The starting design is an 86-residue minibinder against the peptidase M17 leucyl aminopeptidase N-terminal domain-containing protein from Desulfuromonas sp. Every structure and outcome here comes from a predictive model, and none has been measured in a lab.

Target sequence: MKEAYILDLPPDRMEGEVATVFFFEDDRPLHGSASLLDWRLNGALTDLLLAGKVTGKLGDTVIFQNNGKLDADWALFLGGGKRSRLSGAVWERLLRKGLKTCVKAGFDRIAFCLDSQRDASVAEIKAIAGHVLKDQGASSIECLFSFDTVPVLDFSETEKQQSLL

Starting binder sequence: MKITAEDLFKAFVKNRGSLDDIPKAIVEAAAEEAGVSVEEVKDFQLMLAFKEGEYSLAMRVYEKDENGKLVLTGKHLVDITEYVKN

This is the structural model for those sequences.
């Protein structure tokens, strides 16, 4: 792992080749990062959900090319199963799977927008990413993480810090 | 031999060259299913979905409104998997 760091931006403003979010079977409507990213994609994931092409089950995966509204080149949606069954162990498994998917797809700069579930610390997430990328022989990869997808709160804090001085 | 979702996404990312490489007949079929003429199609977006060992390749079509703004129209999500398999 070349570098892993926190960049608390919404999914449509995350940097990197790919902005990665999770979506869940029991999120109807969509929530958090998945909802915001889908809104910027003009409801493309919702269209696939209504057509039954994906459901949010573990293993479900959708990739979209950028429509001109994202800062990343690609949007990746990974099925997380049921949000009601999330735990620290489930989050670790999802993150490992998401990292493996992005590495095998050939991405070198990978962004994840985590919905501030707070089940894992920043140190734990960096450790997981380091282990996965080491196991894949992908030590040149950059990982960027966002924990909060409520843009008003996150952008307000960032804008105050940047705009005050 | 089983193809993983990761292998399929790698092939999709690597081989998504210029959108100009999409056969004209596929663009025309997608426009017809979306309920617009091919002349009204001003942009499109490809997407790949994977569920339970099956993939779907889909296309969204855009047209311009009276003010030149790109808008979605009609049945704007078109499954083109069958057109690509040929």
């Amino acid at each position: 792992m070349k570098e892993a760091y926190i960049l608390d931006l919404p999914p449509d403003r995350m940097e990197g080749e790919v902005a990665t979010v999770f979506f869940f079977e029991d999120d109807r409507p969509l929530h958090g990062s998945a909802s915001l990213l889908d809104w910027r994609l003009n409801g493309a994931l919702t269209d696939l959900l209504l057509a039954g092409k994906v459901t949010g089950k573990l293993g479900d995966t959708v990739i979209f090319q950028n429509n001109g509204k994202l800062d990343a080149d690609w949007a990746l949606f990974l099925g997380g199963g049921k949000r009601s069954r999330l735990s620290g162990a489930v989050w670790e498994r999802l993150l490992r799977k998401g990292l493996k998917t992005c590495v095998k797809a050939g991405f070198d700069r990978i962004a994840f927008c985590l919905d501030s579930q707070r089940d894992a610390s920043v140190a734990e997430i960096k450790a997981i990413a380091g282990h996965v990328l080491k196991d894949q022989g992908a030590s040149s990869i950059e990982c960027l993480f966002s924990f909060d997808t409520v843009p008003v709160l996150d952008f307000s804090e960032t804008e105050k810090q940047q705009s005050l001085l | 031999m089983k193809i993983t979702a990761e292998d399929l996404f790698k092939a999709f990312v690597k081989n998504r060259g210029s959108l100009d490489d999409i056969p004209k007949a596929i663009v025309e079929a997608a426009a017809e299913e979306a309920g617009v003429s091919v002349e009204e199609v001003k942009d499109f977006q490809l997407m790949l979905a994977f569920k339970e060992g099956e993939y779907s390749l889909a296309m969204r079509v855009y047209e311009k409104d009276e003010n030149g703004k790109l808008v979605l129209t009609g049945k704007h999500l078109v499954d083109i998997t069958e057109y690509v398999k040929n």

The binder's first strand pairs with the target strand running from T61 to Q65, with binder L48 and F50 making backbone hydrogen bonds. Its first helix lays F9, F12 and V13 on a largely hydrophobic patch that includes target I63, W74, L76 and F107. Its second and third strands face a more polar stretch around target N42, D47 and K53. All edits are to the binder, and each round is compared with the parent sequence, the best design up to that point.

## Round 1: V13D and A49Q

V13D with A49Q leaves the binder's predicted hold on the target far looser. In the parent sequence, helix residue V13 rests on target W74 and F107, and strand residue A49 on target V62. The variant cannot be placed reliably. A charge against aromatic rings and a longer polar side chain at the strand pairing are both plausible causes.

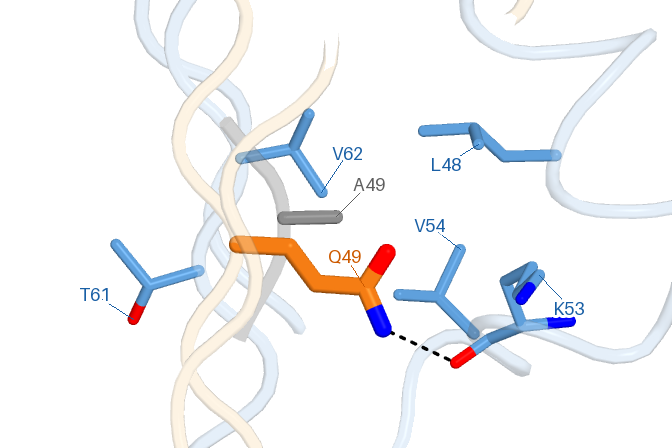
A49Q near target L48, K53, V54, T61 and V62, with the old side chain gray, the new one orange and target residues blue. Throughout, dashed lines are the polar contacts of just the one model drawn; the text goes by what most predictions agree on, which may be fewer bonds.

## Round 2: F9S and K10D

In this model, F9S with K10D appears to make the binder worse at binding. The F9 ring spans target T61, V62, I63, L76 and T101, whereas serine only grazes A105. Binder K10 lies against target K104 and A105, while aspartate finds no lasting partner. Lost hydrophobic burial probably matters, though either edit could contribute.

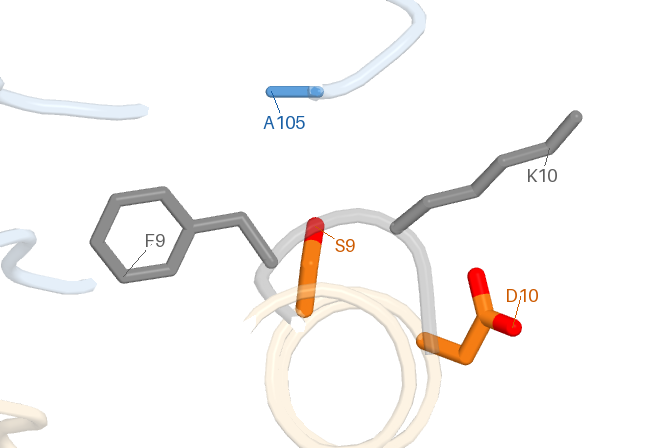
F9S and K10D near target A105, with the old binder laid onto the new pose.

## Round 3: L48Q and L77R

L48Q with L77R is expected to lower affinity sharply. Binder L48 pairs its backbone with target I63, and L77, in the third strand, touches target D47. Glutamine could in principle keep that pairing and arginine could complement D47, yet no dependable pose emerges. The leucines' hydrophobic character may matter, at the interface or within the binder's fold.

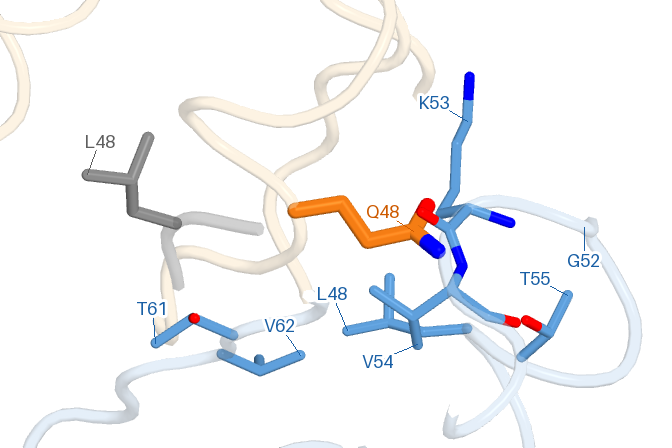
L48Q near target L48, G52 to T55, T61 and V62, with the variant laid onto the earlier design's pose.

## Round 4: F9Q and K51F

Incorporating F9Q and K51F is predicted to reduce affinity greatly. F9Q puts a polar amide on the hydrophobic patch. K51F replaces a first-strand lysine that hydrogen-bonds to the backbone of target G52 and lies along K53 and V54, and a phenyl ring cannot donate such a bond. The model settles on no arrangement, so the separate effects are unknown.

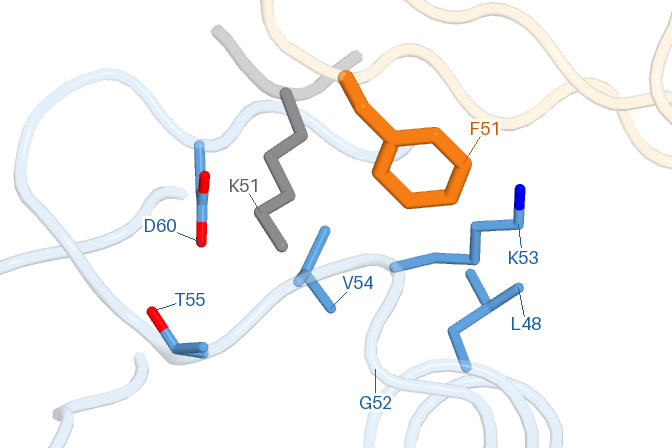
K51F near target L48, G52 to T55 and D60.

## Round 5: T73V

T73V leaves the modelled hold far tighter and joins the parent sequence. Neither threonine nor valine at this third-strand position keeps contact with the target. Elsewhere, binder F9 and V13 gain target A105 and binder Q45 gains F64, while binder A49 loses V62 and L77 loses D47. These shifts do not explain so large a gain. Swapping a hydroxyl for a methyl may steady the binder's own sheet.

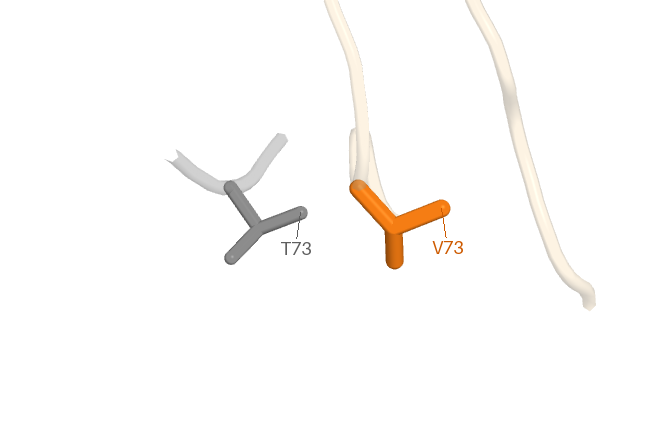
T73V, with no target residue close enough to draw.

## Round 6: L46I and E52I

In this model, L46I with E52I appears to make binding much worse. Binder L46, in the first strand, only brushes target I63, F64 and Q65, and loop residue E52 only brushes D60. The variant has no reliable pose, which such light contacts do not account for. Branching near the backbone or a newly hydrophobic loop might disturb the pairing strand.

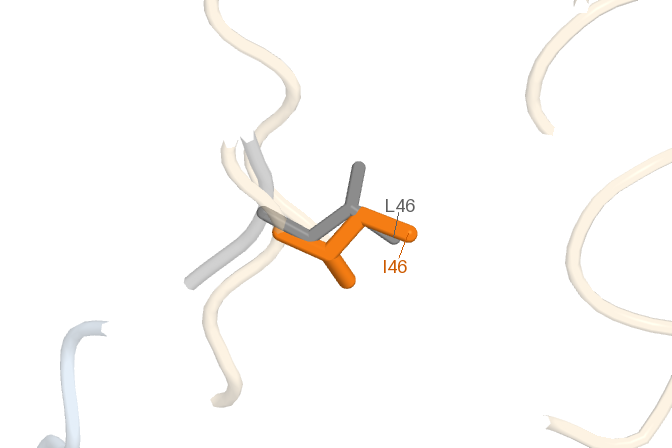
L46I, with no target residue close enough to draw.

## Round 7: R60K

R60K is expected to lower affinity sharply. From the second strand, binder R60 hydrogen-bonds to the backbone of target L41 and N42, rests on A44 and forms a salt bridge with D47. With lysine, the model cannot place the binder with confidence. The charge is unchanged, so the site probably needs arginine's reach and its broad guanidinium group, which can serve several acceptors at once.

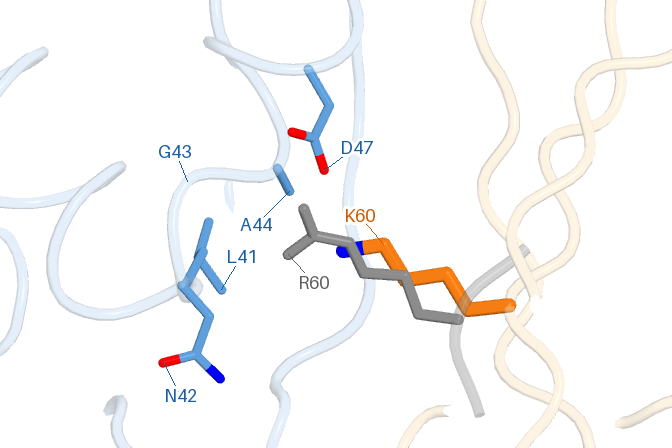
R60K near target L41 to A44 and D47.

## Round 8: L46K and S56N

Incorporating L46K and S56N is predicted to boost affinity, and both join T73V in the parent sequence. Where L46 makes only glancing contact, K46 pairs its backbone with target Q65. In the second strand, N56 lies against target K53 as serine does. Binder V13 loses target A105, and binder D79 loses its salt bridge to K53. Firmer strand pairing may explain the gain, but neither edit is tested alone.

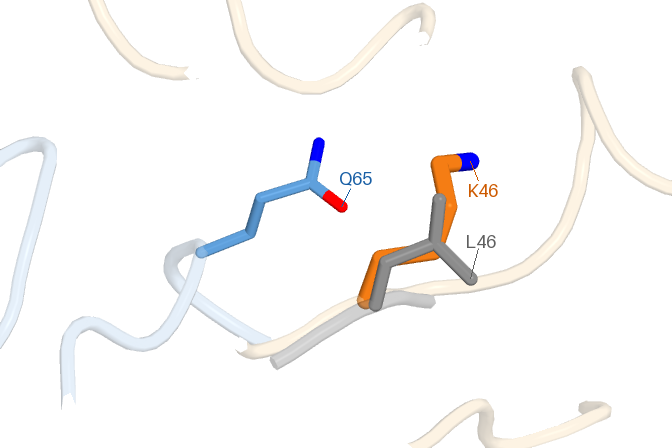
L46K beside target Q65.

## Round 9: K10E and V13L

K10E with V13L leaves the predicted hold far looser. Binder position 10 still touches target K104, and leucine at 13 trades target F107 for I63, W74 and A105. However, binder F9 loses L76, and binder R16 and Q45 lose hydrogen bonds to Q65 and N66. The larger leucine may shift the helix, though the charge reversal could also be responsible.

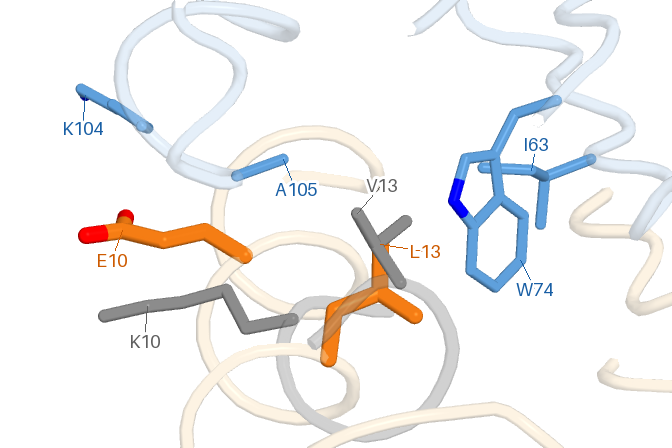
V13L and K10E near target I63, W74, K104 and A105, with the old binder laid onto the new pose.

## Round 10: F9K

In this model, F9K appears to make binding much worse. Binder F9 now sits among target I63, L76, T101 and A105, and lysine yields no trustworthy pose. This single edit suggests that the patch needs a hydrophobic occupant, in keeping with the serine and glutamine variants.

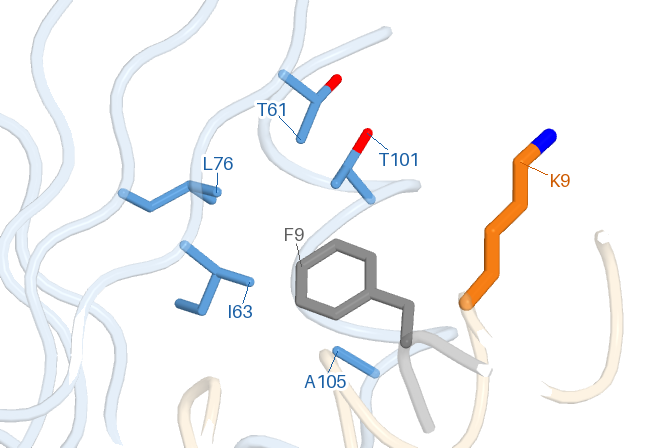
F9K near target T61, I63, L76, T101 and A105, with the variant laid onto the earlier design's pose.

## Round 11: K51N

K51N is expected to lower affinity. The lysine bonds to the backbone of target G52 and lies along K53, while the shorter asparagine touches K57 and hydrogen-bonds to D60. Binder A49 and F50 gain target V62 and T61, but F9 loses L76. The new contacts apparently do not make up for lysine's reach to G52.

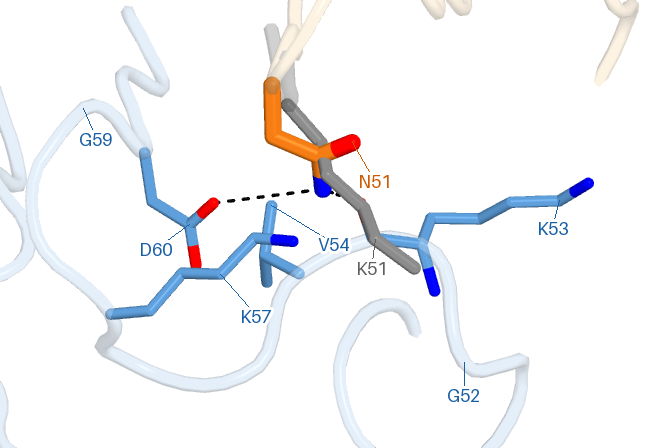
K51N near target G52, K53, V54, K57, G59 and D60.

## Round 12: K46Y and R60K

Incorporating K46Y and R60K is predicted to reduce affinity greatly. Tyrosine only skims target F64 and Q65, without the backbone pairing of binder K46. Lysine at 60 keeps target A44 but loses the bonds to L41, N42 and D47. R60K is already costly alone in round 7, so tyrosine's share is unclear.

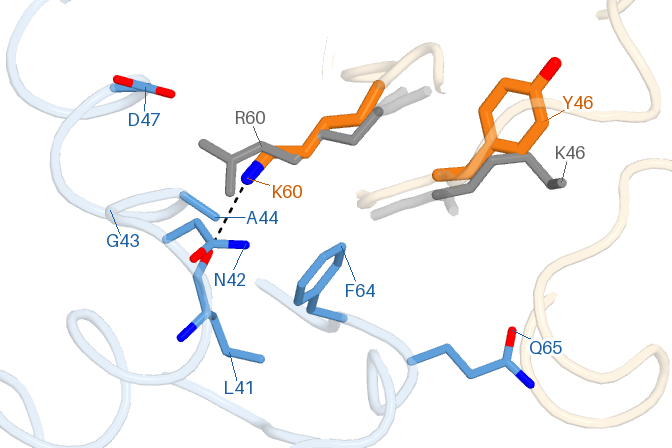
R60K and K46Y near target L41 to A44, D47, F64 and Q65.

## Round 13: E6D and R16K

E6D with R16K leaves the modelled hold about as it was, and neither is carried forward. In the helix, D6 forms a salt bridge with target K104, which E6 only grazes, while binder K10 loses that neighbor. In the following loop, K16 keeps R16's backbone hydrogen bond with target Q65. Both edits preserve charge, and the small contact changes may offset each other.

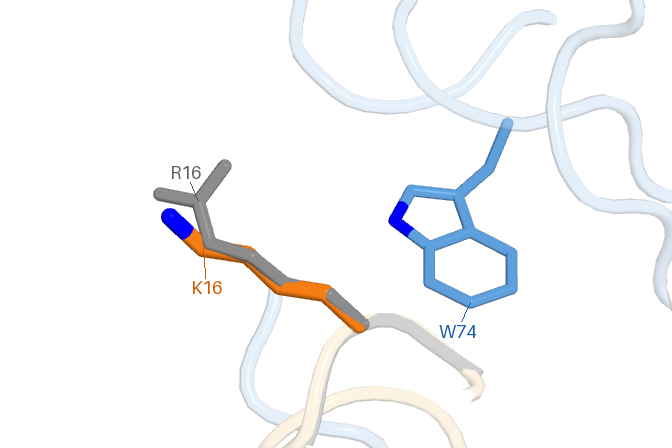
R16K beside target W74.

## Round 14: F12W and L72F

In this model, F12W with L72F appears to make binding much worse. Helix residue F12 sits against target I63 and W74, while third-strand L72 hardly meets N42. The variant has no dependable pose. Both edits add bulk, so crowding at the interface or inside the binder is plausible.

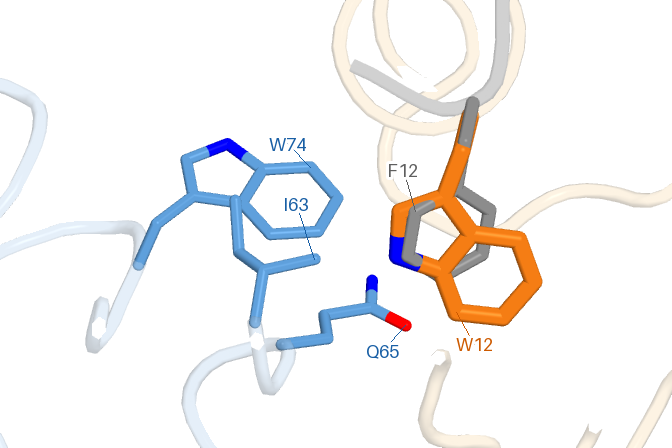
F12W near target I63, Q65 and W74.

## Round 15: L48M

L48M is expected to leave affinity roughly intact and is not kept. Methionine preserves the backbone bond to target I63 but loses leucine's packing against it. Binder A49 shifts from target L48 to V62, binder F50 gains T61, and Q45 and R60 each shed some contact. A flexible hydrophobic side chain seems sufficient here.

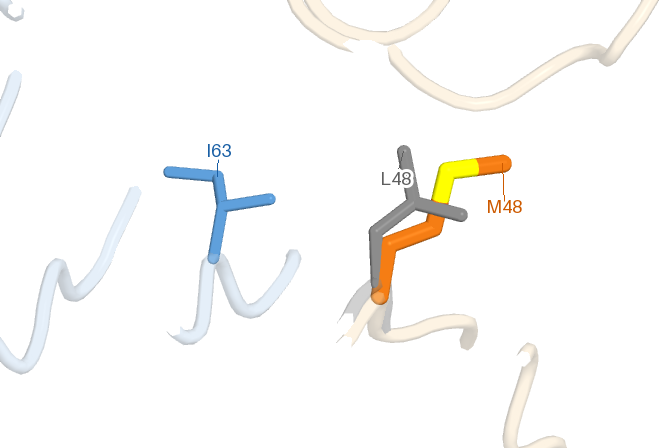
L48M beside target I63.

## What the target wants

The best design carries T73V, L46K and S56N. Its interface is confidently modelled, and it is predicted to bind far better than the start.

Final binder sequence: MKITAEDLFKAFVKNRGSLDDIPKAIVEAAAEEAGVSVEEVKDFQKMLAFKEGEYNLAMRVYEKDENGKLVLVGKHLVDITEYVKN

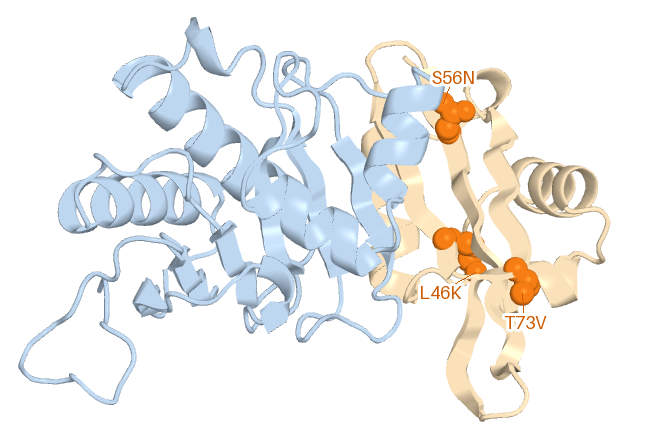
The final complex, with the target pale blue, the binder pale orange and side chains that differ from the start as orange spheres.

The predictions favor a strand that pairs with target T61, I63 and Q65 through binder positions 50, 48 and 46, with leucine or methionine at 48. On the hydrophobic patch they favor phenylalanine at binder position 9, and more tentatively F12 and a compact V13, which are changed only alongside other edits. On the polar side they favor arginine at 60 for target L41, N42 and D47, and lysine at 51 for the G52 backbone. They also favor valine at 73, away from the target, and K46 and N56 as a pair.

They argue against polar or charged side chains on the hydrophobic patch, against shortening K51 and against treating lysine as a substitute for R60. Extra bulk at binder positions 12 and 13 also warrants caution.